Scientist: This site mixes greasy side chains with acidic ones along a helix and a neighboring loop and strand. How does an antibody cover the hydrophobic surface while accommodating the charges? The target is a HicB-like antitoxin domain-containing protein from unclassified Euryarchaeota.

Target sequence: MKYRIVLEYDPATRHYTATVPGLPGLILDAKSEKEAVKLAREGIALYLEELSAVPRQGSRGPSEPLRAKILTVDV

Starting antibody Fv: VH: DVQLVESGGGLVQPGGSRKLSCSASGFTFSLRAMHWVRQAPEKGLEWVAYISQDGNDKYYADTVKGRFTISRDDPKNTLFLQMTSLRSEDTAMYYCVRSIPFYIPFPNIFWGQGTTLTVSS VL: DIVMTQATSSVPVTPGESVSISCRSSKSLLNREGFNLLYWFLQRPGQSPQLLIYRASNRASGVPDRFSGSGSGTAFTLTISRLEAEDVGVYYCMQGLDYRWTFGAGTKLELK

A model of the two together, with the target as the first chain:
């Protein structure tokens, strides 16, 4: 399953906030893009476990021209 | 169904050692951060130790630092607390507690049933 | 360490009444994502703690709607409406801002 994640960087704190459009309410805090991808994989797997025993196809919502990066992770 | 079952408590003399275990089932253990929390007789709750889901980050309360070691064996779905140099003030019910290191719209904390440690002459 | 204060140690209660339990923290529990990392637990006699409220205001699974949490920053309240006899026990608040949890001393609800 592939999921898109949206990374938003805060220059004041030098942290990233990651969200997953297909999984409402999943929010990750990371100090680097590499950490954000790692936490996203774990967070997505955990979210899907809480929803059901069977993973669902993630959202592939329209790609947007954002100030944040949009990343795809495989779970 | 989610289960956390602690074991390994009992009576120990001061200065002794003991290893507590917590057997987990009903969820993916390797995705969860884990804690030990204790409760002395007729007292409140005291956080003891933390281990991250990947096992790379371990933290301890000042009252146990240097004496207790938290560890996990993910293939066996088991959390451990190795205790040394035990003191009478370590007498407590010890709980294994599952947490989640992310913000998700689900309940994220689950307590085991506890195991009693008594440190007495 | 973040100090969690429950000023009231015991509250005598009668079934059917509404009860509020207060909790204050020495530091704001509002994180930069906008969540208040405050949790409420109930420990019934002879039992382990159970989660009632996570992130200040969200009820855990199976918790009746007579339980509600409110507050932000440093001041939080658990409200029990139409209290039932099974609601007696010790209520603890906890901060979970990071891995180092700290608990309030507990507020015991007991029947009059």
């Amino acid at each position: 399953m592939k999921y898109r994640i949206v990374l938003e960087y805060d220059p004041a704190t030098r942290h990233y906030t990651a969200t997953v459009p297909g999984l409402p309410g999943l929010i990750l805090d990371a100090k680097s893009e590499k950490e954000a991808v790692k936490l996203a994989r774990e967070g997505i797997a955990l979210y899907l476990e809480e929803l059901s025993a069977v993973p669902r196809q993630g959202s592939r919502g329209p790609s947007e021209p954002l100030r944040a990066k949009i990343l795809t992770v495989d779970v | 169904d989610v289960q956390l079952v602690e074991s390994g408590g009992g009576l120990v003399q001061p200065g002794g050692s003991r290893k507590l275990s917590c057997s987990a089932s009903g969820f993916t253990f390797s995705l969860r951060a884990m804690h030990w929390v204790r409760q002395a007789p007729e007292k409140g709750l005291e956080w003891v130790a933390y281990i991250s889901q990947d096992g790379n980050d371990k933290y301890y309360a000042d009252t146990v630092k240097g004496r207790f070691t938290i560890s996990r064996d993910d293939p066996k779905n088991t959390l451990f607390l190795q205790m040394t140099s035990l003191r009478s003030e370590d007498t407590a019910m010890y709980y294994c507690v599952r947490s989640i290191p992310f913000y998700i719209p689900f309940p994220n904390i689950f307590w085991g049933q506890g195991t009693t440690l008594t440190v007495s002459s | 360490d973040i100090v969690m204060t429950q000023a009231t140690s015991s509250v005598p209660v009668t079934p059917g009444e509404s009860v509020s339990i207060s909790c204050r923290s020495s530091k704001s529990l509002l994180n930069r994502e906008g969540f208040n990392l405050l949790y409420w637990f109930l420990q019934r006699p002879g039992q382990s703690p159970q989660l009632l409220i996570y992130r200040a205001s969200n009820r855990a699974s199976g918790v009746p709607d007579r339980f509600s949490g409110s507050g932000s920053g440093t001041a939080f309240t658990l409200t029990i409406s139409r209290l039932e006899a099974e609601d007696v026990g010790v209520y603890y608040c906890m901060q979970g801002l990071d891995y180092r949890w700290t608990f309030g001393a507990g507020t015991k609800l007991e029947l009059k």

Colleague: Computation, not measurement, supplies both the structures and the verdict on whether a mutation helps, harms or leaves binding alone. HC and LC mark the antibody's heavy and light chains, each numbered sequentially, and residues without a chain label belong to the target.

At the start, CDR-H3 lies across the helix and the loop around I27, which CDR-L1 also touches. Among the charges, HC R32 pairs with E49 and E50, HC D54 with K38, and LC R32 with D29.

Scientist: What does HC F102I, in CDR-H3, do?

Colleague: It gives a poorer predicted binder, so the starting design remains the current lead. HC F102 rests against L28, L39, E42, G43 and L46. Isoleucine is also hydrophobic, but smaller and branched near the backbone. In this background it yields no reliable pose, leaving the cause unclear.

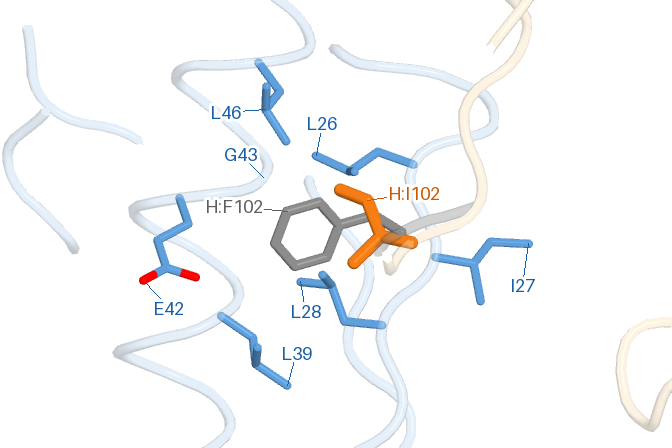
HC F102I, with the old side chain gray, the new one orange, and target residues including L28, L39 and L46 blue. The close-ups each come from a single predicted structure, whose polar contacts are dashed; the text goes by what most predictions agree on, which may be fewer bonds.

Scientist: What about HC N108Q in CDR-H3 together with LC E33F in CDR-L1?

Colleague: That variant is a better predicted binder and becomes the current lead. LC E33 touches only I27, whereas the phenylalanine covers T17, I27 and D29, and LC R32 gains a salt bridge to D10. HC position 108 makes no consistent contact before or after. Replacing an acid near D29 with a broad ring plausibly helps, but the trial cannot separate the two mutations.

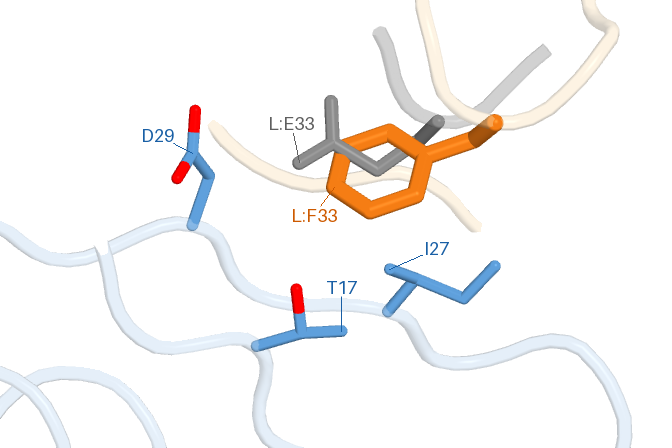
LC E33F beside target T17, I27 and D29.

Scientist: How does HC F106P, in CDR-H3, fare?

Colleague: The result is a far poorer predicted binder. HC F106 lies against Y47, E50 and L51 on the helix, and the proline variant cannot be placed with confidence. Proline removes the aromatic surface and restricts the backbone, and either could matter.

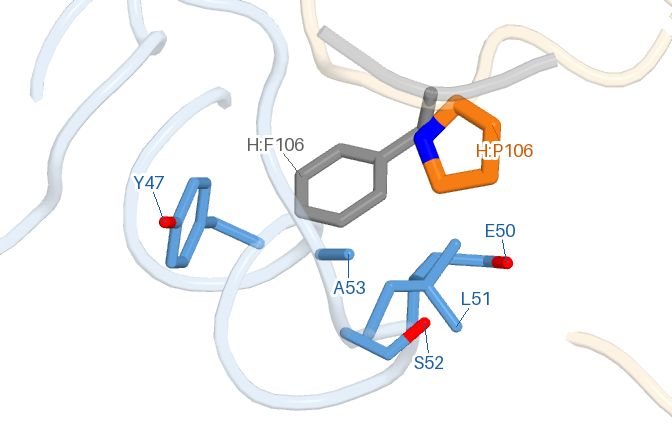
HC F106P near target Y47, E50 and L51.

Scientist: Back in CDR-L1, what comes of LC F33I?

Colleague: A much poorer predicted binder than the current lead. Isoleucine keeps I27 and D29 but trades T17 for L28. The heavy chain's contacts shift too: HC Y103 gains L26 and L28, and HC I104 gains G43, while HC F102 loses L28 and E42, and HC L31 loses E42. The flat ring may help seat both chains.

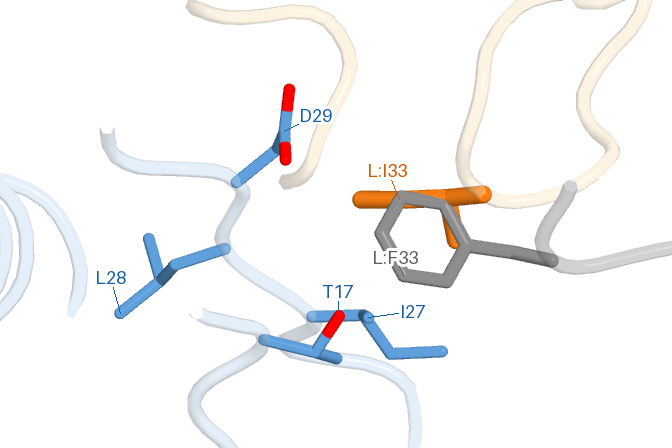
LC F33I with target T17, I27, L28 and D29.

Scientist: Suppose LC F33W is combined with HC L31K in CDR-H1?

Colleague: Together they make a far poorer predicted binder, with no dependable pose. In the current lead, HC L31 touches E42, A45 and L46, and LC F33 covers T17, I27 and D29. Lysine may suit that helical patch less well, or tryptophan may be too bulky, but neither can be singled out.

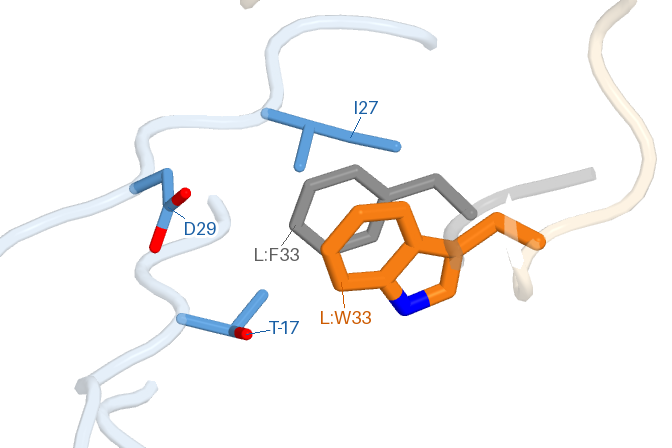
LC F33W, laid onto the earlier design's pose, with target T17, I27 and D29.

Scientist: And HC F106R?

Colleague: This is a much poorer predicted binder. Arginine could in principle pair with E50, but no trustworthy pose emerges. A charged group is probably a poor substitute for the ring against Y47 and L51.

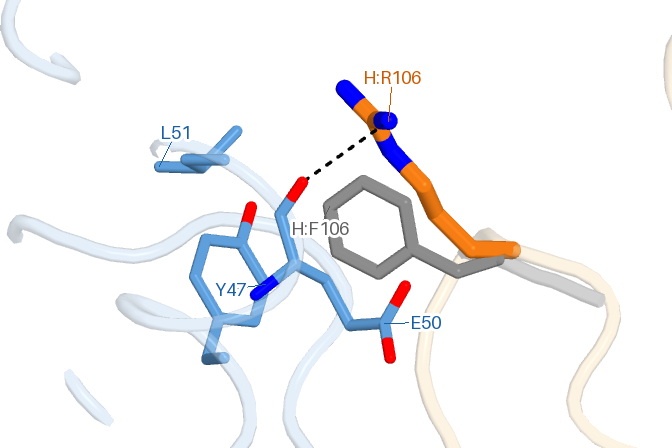
HC F106R beside target Y47, E50 and L51.

Scientist: What happens with HC Q53K in CDR-H2?

Colleague: The design becomes a far poorer predicted binder. Glutamine touches E42 and hydrogen-bonds to it. Lysine keeps the contact and forms a salt bridge, but also sits near the positive K38. The bridge from HC D54 to K38 disappears, as do the contacts of HC L31 with A45 and HC I100 with L46, although HC P101 picks up L46. The new charge pair seems to cost more in its surroundings than it earns.

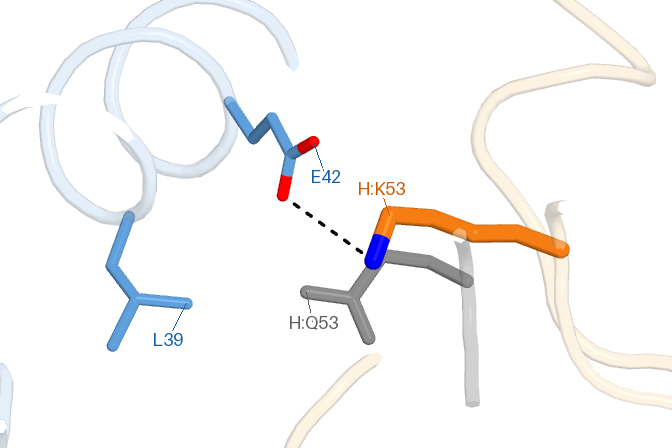
HC Q53K with target L39 and E42.

Scientist: How does HC F106L compare with the current lead?

Colleague: It is a much poorer predicted binder. Leucine retains E50 but no longer reaches Y47 or L51. HC I104 also loses L26, and new contacts from HC P101 to L46 and HC Q108 to E50 evidently do not compensate. Hydrophobicity alone appears insufficient here.

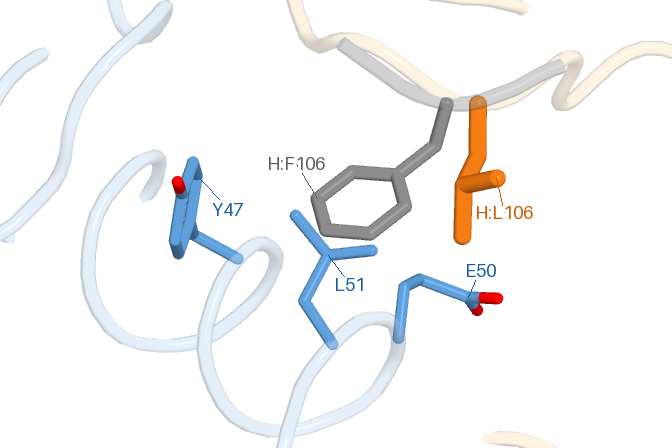
HC F106L near target Y47, E50 and L51.

Scientist: What is the effect of HC F102R?

Colleague: Arginine makes a far poorer predicted binder, whose placement is uncertain. The phenylalanine sits among L28, L39 and L46, where burying a charge is likely costly even with E42 nearby.

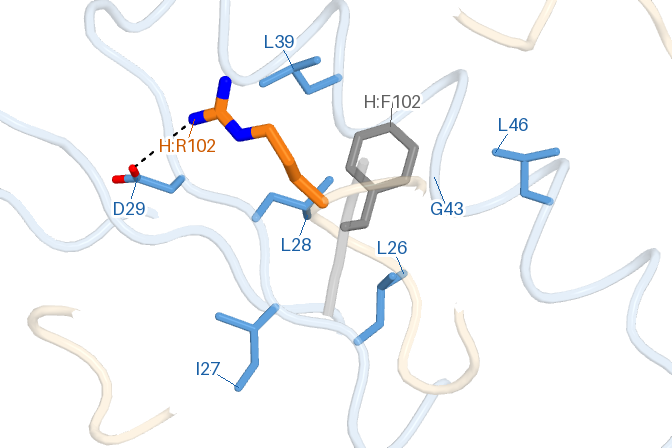
HC F102R with target residues including L28, L39 and L46.

Scientist: And HC F106M?

Colleague: That too is a far poorer predicted binder. Without a reliable pose, the new contacts are unknown. Flexible methionine may fail to reproduce the rigid face that phenylalanine offers Y47, E50 and L51, a reading that also fits proline, arginine and leucine.

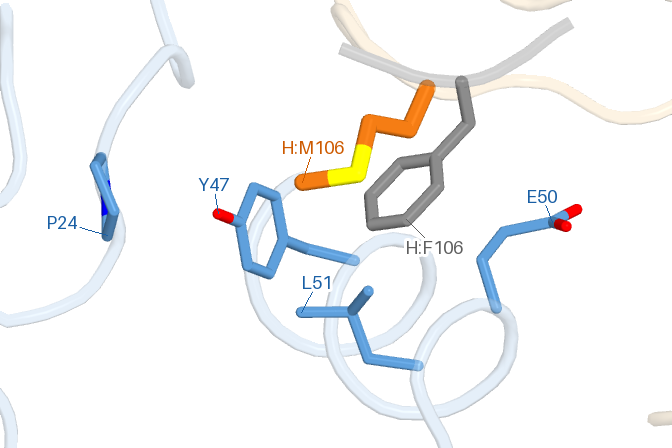
HC F106M with target P24, Y47, E50 and L51.

Scientist: What about pairing HC F102Y with HC P105V in CDR-H3?

Colleague: The pair produces a much poorer predicted binder, with no settled arrangement on the target. Tyrosine adds a hydroxyl where HC F102 meets leucines, while valine replaces a proline that touches G25 and Y47 and may shape the antibody loop. Either or both could be responsible.

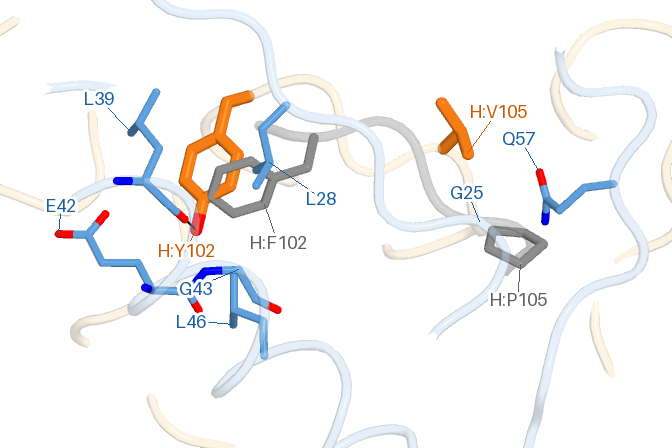
HC F102Y and HC P105V with target residues including G25, L28, L39 and L46.

Scientist: Where does HC P101K, in the same loop, leave things?

Colleague: With a better predicted binder, which becomes the current lead and retains HC N108Q and LC E33F. The proline has no persistent target contact, whereas lysine forms a salt bridge with E35 on the helix. That added pairing may explain the gain, though removing proline could also free the backbone.

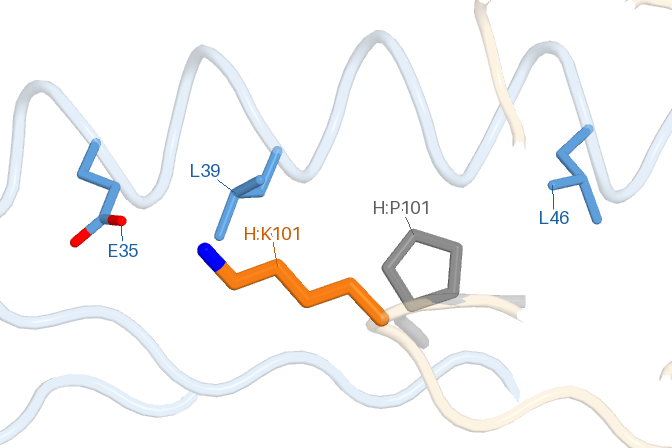
HC P101K with target E35, L39 and L46.

Scientist: What does HC Y103H, also in CDR-H3, do?

Colleague: It makes a poorer predicted binder. Both residues touch I27 and form a backbone-to-backbone hydrogen bond with it, so the local contacts do not explain the drop. Farther away, HC Q108 loses a hydrogen bond to E50 that it has in the current lead, which may reflect a subtle loop shift.

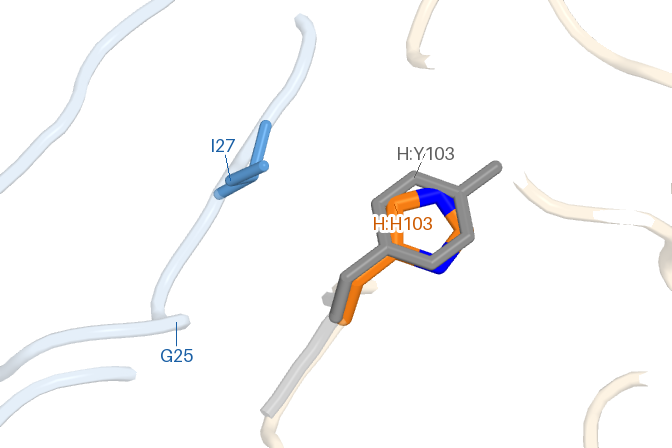
HC Y103H beside target G25 and I27.

Scientist: How does HC F102I fare on the current lead?

Colleague: Here it is a better predicted binder, and the mutation is carried forward. Isoleucine keeps L28, L39, E42 and G43, giving up L46 and gaining L26. The same mutation is unfavorable in the starting design, so context matters. The adjacent HC K101 may let the loop seat isoleucine differently, but HC Q108 and LC F33 also distinguish the two backgrounds.

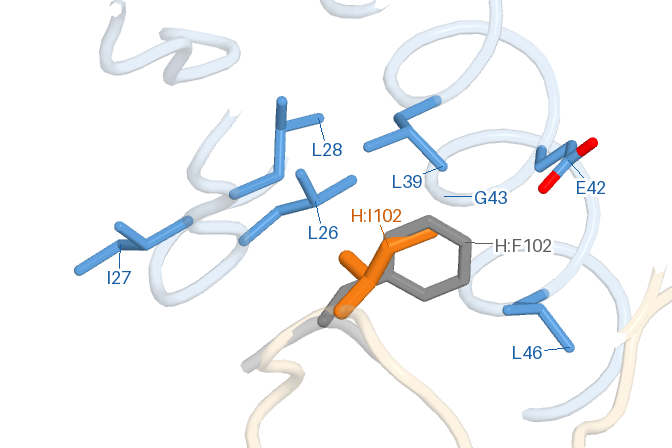
HC F102I with target residues including L26, L28, L39 and L46.

Scientist: And LC L30E, in CDR-L1?

Colleague: It is a comparable predicted binder, so the current lead stays. Neither leucine nor glutamate consistently touches the target, which probably explains why the added charge matters little.

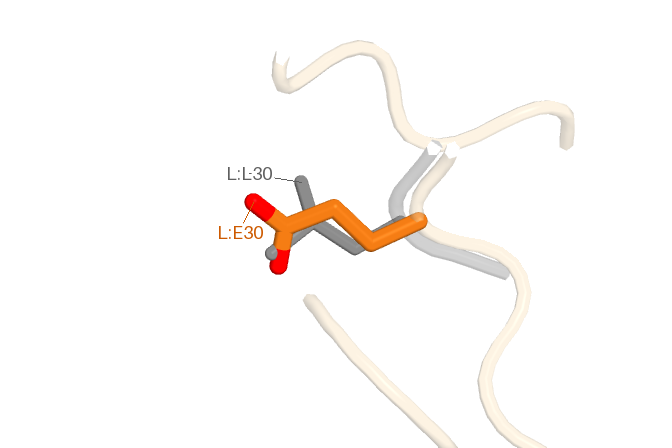
LC L30E, with no target residue close enough to be drawn.

Scientist: Which design is best overall?

Colleague: The one carrying HC P101K, HC F102I, HC N108Q and LC E33F. It is a far better predicted binder than the start, with a confidently modelled interface.

Its sequence: VH: DVQLVESGGGLVQPGGSRKLSCSASGFTFSLRAMHWVRQAPEKGLEWVAYISQDGNDKYYADTVKGRFTISRDDPKNTLFLQMTSLRSEDTAMYYCVRSIKIYIPFPQIFWGQGTTLTVSS VL: DIVMTQATSSVPVTPGESVSISCRSSKSLLNRFGFNLLYWFLQRPGQSPQLLIYRASNRASGVPDRFSGSGSGTAFTLTISRLEAEDVGVYYCMQGLDYRWTFGAGTKLELK

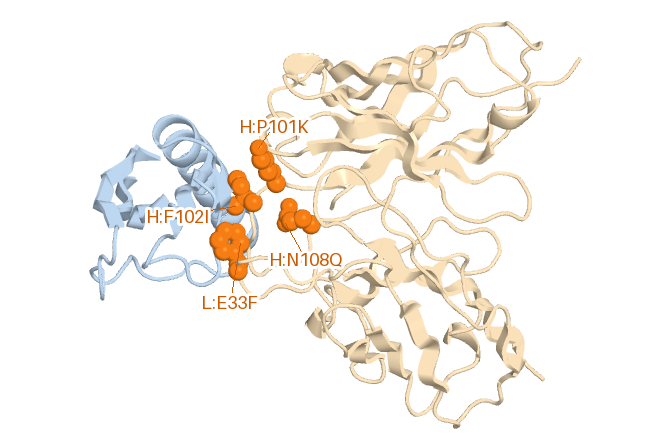
The whole final complex, with the target pale blue, the binder pale orange, and side chains that differ from the start as orange spheres.

Scientist: So what does this target want from a binder?

Colleague: The predictions favor a hydrophobic CDR-H3 with closely fitted shapes. That means phenylalanine at HC 106 against Y47 and L51, tyrosine over histidine at HC 103 along I27, and a nonpolar residue at HC 102, where the choice between isoleucine and phenylalanine depends on the background. HC I104, HC P105 and HC L31 extend this surface, and LC 33 favors phenylalanine over isoleucine across T17, I27 and D29.

Around that core, the favored design matches charges: HC K101 with E35, HC D54 with K38, HC R32 with E49 and E50, and LC R32 with D10 and D29. Neutral HC Q53 serves E42. The predictions argue against lysine at HC 53 beside K38, arginine at HC 102 or HC 106, and assuming that one hydrophobic side chain can stand in for another.